Mutations in a nanobody designed against a bacterial NIPSNAP domain-containing protein

Target, a NIPSNAP domain-containing protein (possibly a single domain of it): MITVVRTFDVQHGKLQEAIAWATKMAAYQKETGSPSQPSVVRNINGAIDQLYYVVNWESLAIWEEWIKKGRQDPQLQQLLAERDTVFVAETVNLYETVG

Starting nanobody: EVQLVESGGGQVETGGSLRLSCQASGSVSSIDSMAWFRQRPGKEREFVATILVEGDAATYGSSVKGRFTISRDNAKSTVYLQMNSLKPEDTAVYYCYALGPYGRSWGQGTQVTVSS

In silico complex, binder last:
Amino acid sequence: MITVVRTFDVQHGKLQEAIAWATKMAAYQKETGSPSQPSVVRNINGAIDQLYYVVNWESLAIWEEWIKKGRQDPQLQQLLAERDTVFVAETVNLYETVG
Amino acid sequence: EVQLVESGGGQVETGGSLRLSCQASGSVSSIDSMAWFRQRPGKEREFVATILVEGDAATYGSSVKGRFTISRDNAKSTVYLQMNSLKPEDTAVYYCYALGPYGRSWGQGTQVTVSS
Repeated sequence: MITVVRTFDVQHGKLQEAIAWATKMAAYQKETGSPSQPSVVRNINGAIDQLYYVVNWESLAIWEEWIKKGRQDPQLQQLLAERDTVFVAETVNLYETVG
Repeated sequence: EVQLVESGGGQVETGGSLRLSCQASGSVSSIDSMAWFRQRPGKEREFVATILVEGDAATYGSSVKGRFTISRDNAKSTVYLQMNSLKPEDTAVYYCYALGPYGRSWGQGTQVTVSS
């Protein structure tokens, strides 16, 4: 019911590193029992230095619980810290399914 | 807002030890974790170690595991990096990093030079 989209602006020339990071994040999310599997996609028309990390959640509350759990996991904190070596910006948009 | 100041860098011989410190100030109650990164000459900035503010659980980069130890002061405002068995490839600028729900901060770095 809630789609969380993280949009990453990739440092010029770092697309392969960005994909590798997103793959590690997706594996972490799968291994820690996330109810949803992430989709990692890149923009191929328009802003070609953007990477998207897309996860569907049953509710906002479930997403918020997963986020809070991650704040106490040193592996996730390491992955989040590594973002700054690859990306120049990140935005998070939350979408609700309406039809 | 969090400000970070590193200290303890310097020159040391191969096999020696150094201890880095990072003092956090400002909105320190919003920090979830603190970390050390380093940038070796001609290389990109790379992860060294992370420690949680709650519970002190830590992770390490593979090149430093077993030689480096990250720790915190009981006051939760200071993080340390004990560096043992230093090698020339550990020569780098070491940066402190803090991450929380409302943002992240970097220190200005401290130089560590390991001579043969």

The site was mainly helical, spanning target Arg71 to Thr85, with Lys14 and Glu90 nearby. The nanobody's first two binding loops, CDR1 and CDR2, met target Arg71 to Gln78. Framework aromatics and CDR3 covered the stretch from there to target Thr85. Residues were numbered sequentially along each chain, without an antibody scheme.

All structures and binding effects were computed, and none was measured. Each design was made from the best one so far, called the reference, and every mutation was in the nanobody.

1. When p.Gly55Ser + p.Pro101Lys was introduced into the starting nanobody, predicted binding weakened. Position 55 had no stable contact in either form. Pro101 had grazed target Arg71, whereas Lys101 made no lasting contact. A positive charge near that arginine may have been unfavorable.

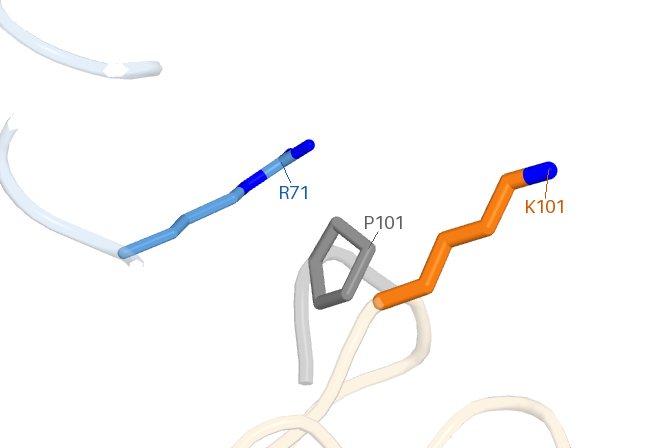
Close-up of p.Pro101Lys, with the old side chain gray, the new one orange and target Arg71 blue. The close-ups each come from a single predicted structure, whose polar contacts are dashed; a bond that most other predictions lack is treated as absent in the text.

2. Here p.Leu52Val + p.Pro101Glu raised predicted binding, and the design became the reference. The shorter Val52 still lay against target Gln72 and Pro74 but gave up Gln77, which binder Thr50 picked up. Binder Phe37 lost target Glu82. Glu101 had no stable contact, although its negative charge may have suited nearby target Arg71. Neither mutation was tested alone.

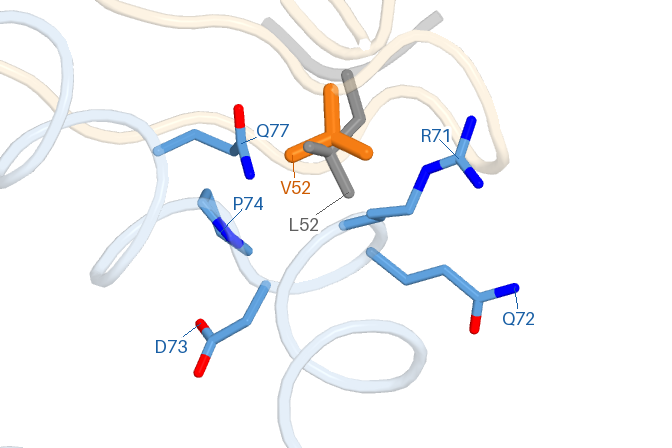
p.Leu52Val with target Gln72, Pro74 and Gln77.

3. Under p.Val52Leu + p.Val53Ile + p.Ala57Gly + p.Arg104Lys, the modelled interface became stronger, and all four were carried forward. Leu52 retained target Gln72 and Pro74, Ile53 had no regular partner, and Gly57 merely brushed the Pro74 that alanine had rested on. Lys104 preserved the salt bridge to target Asp84. Binder Phe37 and Phe47 gained packing against target Glu82, while binder Glu54 lost a hydrogen bond to target Gln72. No single change clearly explained the gain.

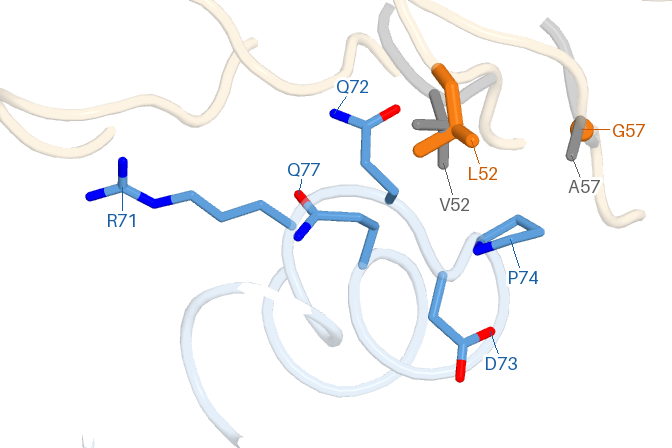
p.Val52Leu + p.Ala57Gly with target Gln72, Pro74 and Gln77.

4. With p.Thr50Ser + p.Gly55Asp + p.Tyr97Phe + p.Glu101Arg, predicted affinity fell far below that of the reference. Tyr97 had covered target Ala81 and Asp84 and hydrogen-bonded to the latter, which phenylalanine, lacking the hydroxyl, could not do. The nanobody adopted a different pose, with Ser50 and Phe97 both against target Pro74 and with Asp55 and Arg101 unengaged. Loss of the hydroxyl anchor was one plausible cause.

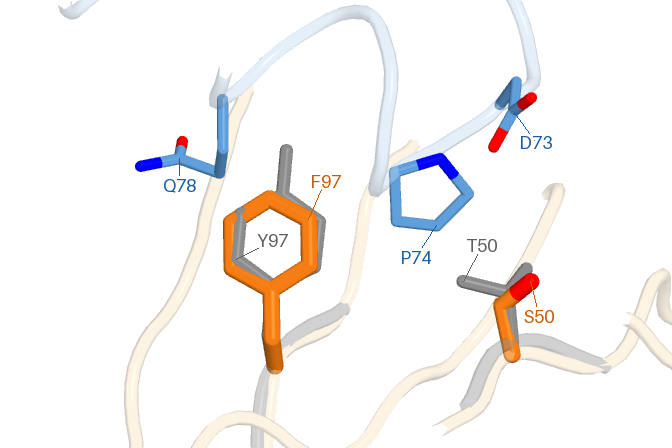
p.Tyr97Phe + p.Thr50Ser with target Asp73, Pro74 and Gln78, the earlier nanobody overlaid on this design's pose.

5. Evaluation of p.Thr50Gln + p.Ala58Leu + p.Thr59Tyr + p.Lys104Asn suggested much poorer predicted binding. No reliable pose emerged, so only the old contacts could be read. Thr50 had met target Gln77, Ala58 had skimmed target Pro74, and Thr59 had lain on target Pro74 and Gln75 while hydrogen-bonding to Gln78. Larger residues may have crowded this patch, and neutral Asn104 could not form the salt bridge to target Asp84.

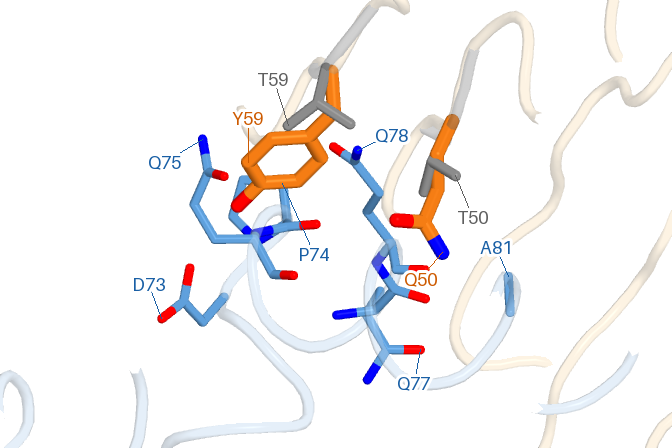
p.Thr59Tyr + p.Thr50Gln on the reference pose, with target Pro74, Gln75, Gln77 and Gln78.

6. The design with p.Asp32Leu + p.Ser33Arg + p.Thr50Glu + p.Tyr97Gly was predicted to be a far worse binder, and its placement was uncertain. The mutations removed the charge that paired Asp32 with target Arg71, replaced two small hydroxyl residues at target Gln77 with long charged ones, and deleted the ring over target Ala81 and Asp84. Any of these could have contributed.

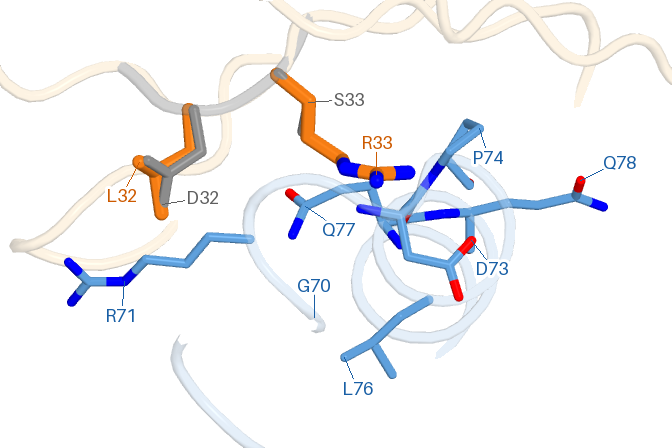
p.Ser33Arg + p.Asp32Leu on the reference pose, with target Arg71 and Gln77.

7. When p.Ser33Asp + p.Leu52Tyr + p.Thr59Gln + p.Tyr97Arg was introduced, predicted binding weakened sharply, leaving no trustworthy model of the complex. Ser33, Thr59 and Tyr97 had hydrogen-bonded to target Gln77, Gln78 and Asp84, respectively. Their replacements were polar but probably differed too much in reach and geometry, and Tyr52 may have been bulky for the surface at target Gln72 and Pro74.

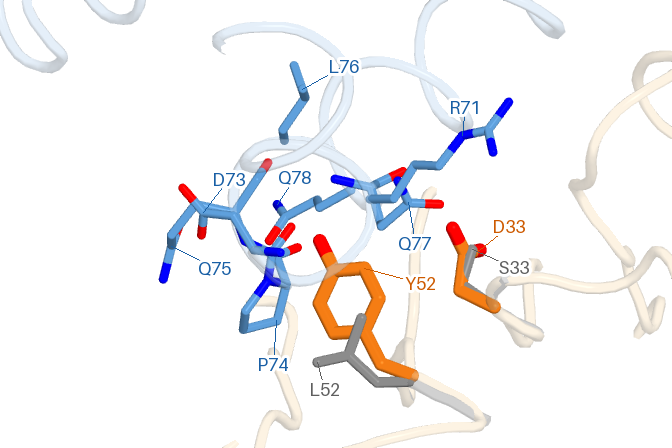
p.Leu52Tyr + p.Ser33Asp on the reference pose, with target Arg71, Pro74 and Gln77.

8. Here p.Thr50Tyr + p.Gly57Asp greatly lowered predicted binding, and the nanobody could not be placed with confidence. A large ring may not have fitted where Thr50 met target Gln77. Alternatively, the charge of Asp57 may have been poorly accommodated beside the nonpolar ring of target Pro74, which glycine had only grazed.

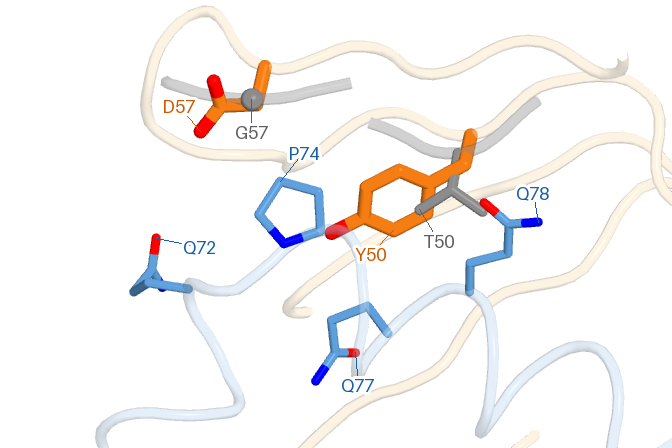
p.Thr50Tyr + p.Gly57Asp with target Gln72, Pro74, Gln77 and Gln78.

9. Under p.Glu54Ala + p.Gly55Ser + p.Asp56Gly + p.Lys104Arg, the modelled interface became much weaker. Positions 54 and 55 lost their faint contact with target Gln72, and position 56 stayed unengaged. Arg104 bridged to target Glu90 as well as Asp84, but came close to the like charge of target Arg83. Binder Leu52 gained target Asp73 and Gln77, while binder Thr50 and Trp106 lost target Gln77 and Thr85, respectively. Repulsion and lost packing may have outweighed the added salt bridge.

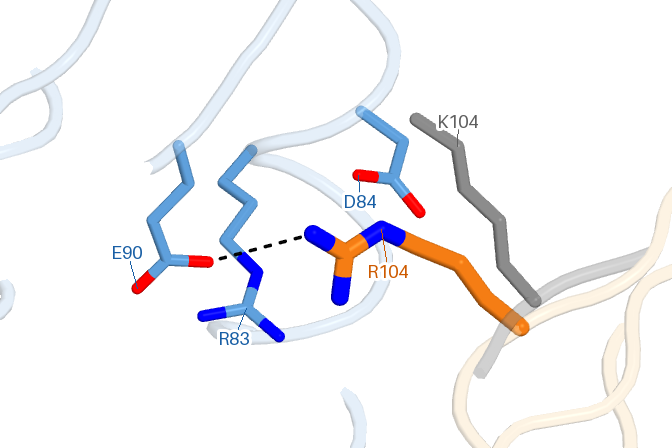
p.Lys104Arg with target Arg83, Asp84 and Glu90.

10. With p.Leu52Val + p.Gly55Ser + p.Asp56Gly + p.Gly103Val, predicted affinity improved, giving a new reference. The mutated positions kept their roles: Val52 lay on target Gln72 and Pro74, Ser55 brushed that glutamine, and Gly56 and Val103 had no stable partners. The benefit was probably indirect, as binder Glu54 gained packing and a hydrogen bond with target Gln72, and binder Glu101 settled against target Arg71. The mutations at 55 and 56, shared with design 9, were therefore not prohibitive in themselves.

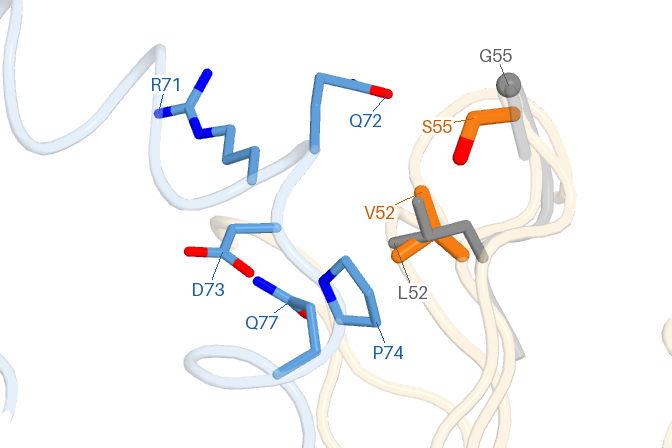
p.Leu52Val + p.Gly55Ser with target Arg71, Gln72 and Pro74.

11. Evaluation of p.Asp32Lys + p.Ser33Asn + p.Thr50Val + p.Ser55Leu pointed to much poorer predicted binding, without a dependable pose. Lys32 reversed the charge beside target Arg71, and Asn33 may have disturbed the hydrogen bond to target Gln77. Thr50 and Ser55 had touched the target only lightly in this reference, making the CDR1 mutations plausible but unproven causes.

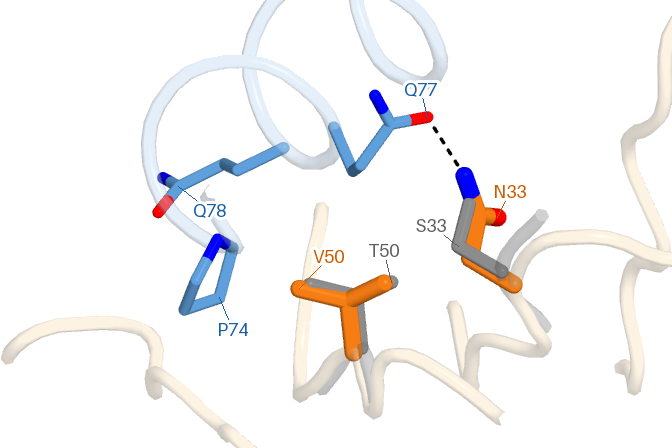
p.Thr50Val + p.Ser33Asn with target Pro74, Gln77 and Gln78.

12. The design with p.Asp32Gly + p.Ser33Asn + p.Glu54Lys + p.Ser55Asp was expected to bind far worse, and its orientation was unresolved. Gly32 had no side chain to offer target Arg71, and Lys54 could not accept a hydrogen bond from target Gln72 as glutamate could. Asn33 recurred from design 11, consistent with a preference for serine at target Gln77, though it was not tested alone.

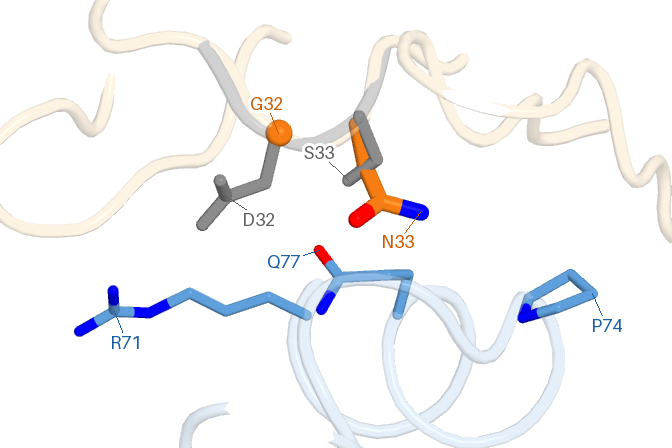
p.Ser33Asn + p.Asp32Gly on the reference pose, with target Arg71, Pro74 and Gln77.

13. When p.Glu54Ala + p.Tyr102Gly was introduced, predicted binding was essentially unchanged, and the reference was kept. Ala54 lost the hydrogen bond to target Gln72 and scarcely reached it, while binder Glu101 no longer packed against target Arg71. Position 102 had no stable contact before or after. The lost contacts thus appeared dispensable, which cautioned against crediting them with the whole gain in design 10.

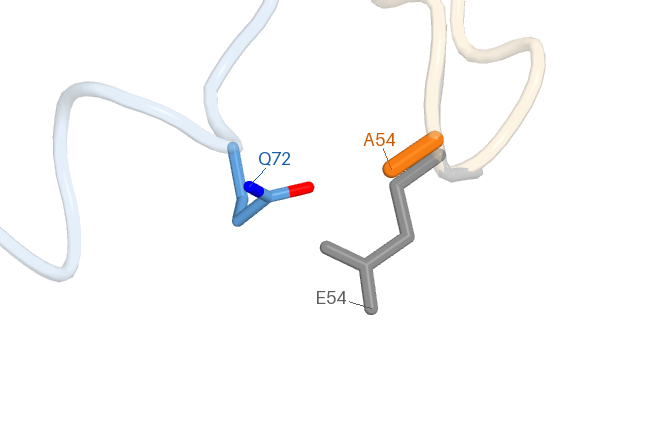
p.Glu54Ala with target Gln72.

14. Here p.Thr50Leu + p.Val52Ala + p.Tyr97Val + p.Leu99Tyr lowered predicted binding by a wide margin. Leu50 pressed on target Pro74 and Gln77, while Ala52 kept only Gln72. Val97 disengaged, and Tyr99 left target Leu80 to take over Ala81 and the hydrogen bond to Asp84. Binder Glu54 and Ser55 gained backbone-mediated hydrogen bonds with target Gln72, but binder Phe37 and Phe47 lost target Glu82. The new bonds apparently did not compensate for the original packing.

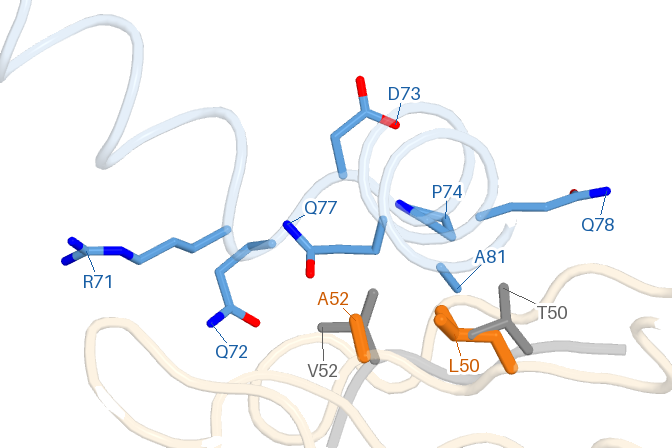
p.Thr50Leu + p.Val52Ala with target Gln72, Pro74 and Gln77.

15. Under p.Thr50Asn + p.Val52Ser + p.Thr59Ser + p.Tyr97Pro, the interface was predicted to become far weaker, and no convincing pose was found. Serines at 52 and 59 offered less nonpolar surface to target Pro74. Pro97 lacked the aromatic ring and hydroxyl that had engaged target Ala81 and Asp84, and may also have distorted the nanobody's backbone.

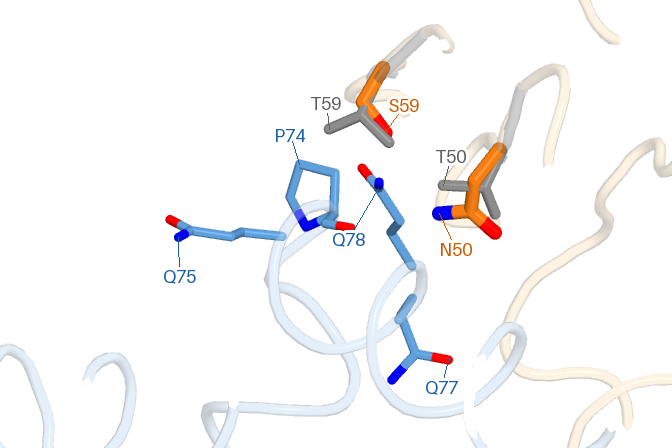
p.Thr59Ser + p.Thr50Asn on the reference pose, with target Pro74, Gln75, Gln77 and Gln78.

16. Evaluation of p.Asp32Trp + p.Glu54His + p.Gly57Tyr + p.Leu99Glu suggested much poorer predicted binding, with the complex left uncertain. Bulky rings replaced the acids at target Arg71 and Gln72 and the glycine beside target Pro74. Glu99 put a charge where leucine had made a hydrophobic contact with target Leu80. Both crowding and charge burial were possible explanations.

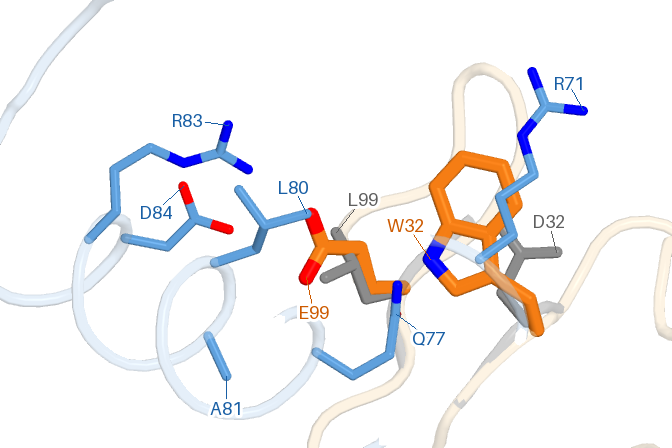
p.Leu99Glu + p.Asp32Trp on the reference pose, with target Arg71, Leu80 and Asp84.

Design 10 was the best overall and was predicted to bind far better than the starting nanobody, with a moderately confident interface. Relative to the start, it carried p.Leu52Val + p.Val53Ile + p.Gly55Ser + p.Asp56Gly + p.Ala57Gly + p.Pro101Glu + p.Gly103Val + p.Arg104Lys.

Final nanobody: EVQLVESGGGQVETGGSLRLSCQASGSVSSIDSMAWFRQRPGKEREFVATIVIESGGATYGSSVKGRFTISRDNAKSTVYLQMNSLKPEDTAVYYCYALGEYVKSWGQGTQVTVSS

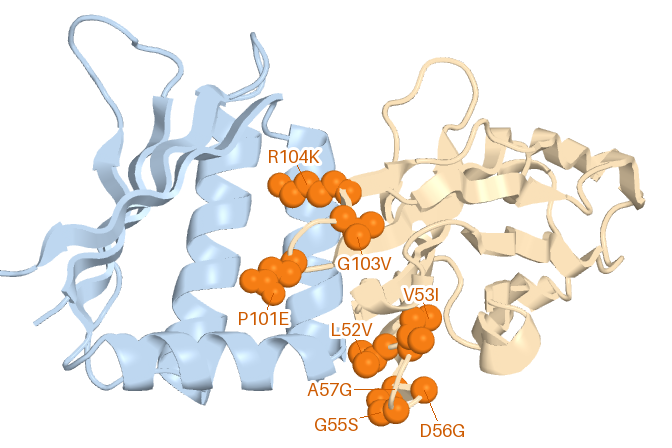
The final complex, with the target pale blue, the nanobody pale orange and side chains that differ from the start as orange spheres.

The predictions favored a nanobody that covered target Gln78 to Thr85 with aromatic and aliphatic side chains (Phe37, Phe47, Tyr97, Leu99 and Trp106), and whose hydroxyls at Ser33, Thr59 and Tyr97 bonded to target Gln77, Gln78 and Asp84. They also favored valine or leucine at 52 against target Pro74, and complementary charges around the site: binder Asp32 and Glu101 at target Arg71, binder Glu44 at target Lys14, and a base at 104 for target Asp84. Lysine there appeared preferable to arginine, although both could approach target Arg83.

Binder positions 54 and 102 tolerated smaller residues. The predictions disfavored designs with a positive charge at 32 or 101, bulky rings at 52 or 57, or any tested replacement of Asp32, Ser33, Thr50, Thr59, Tyr97 or Leu99. Because mutations always came in groups, these preferences remained inferences.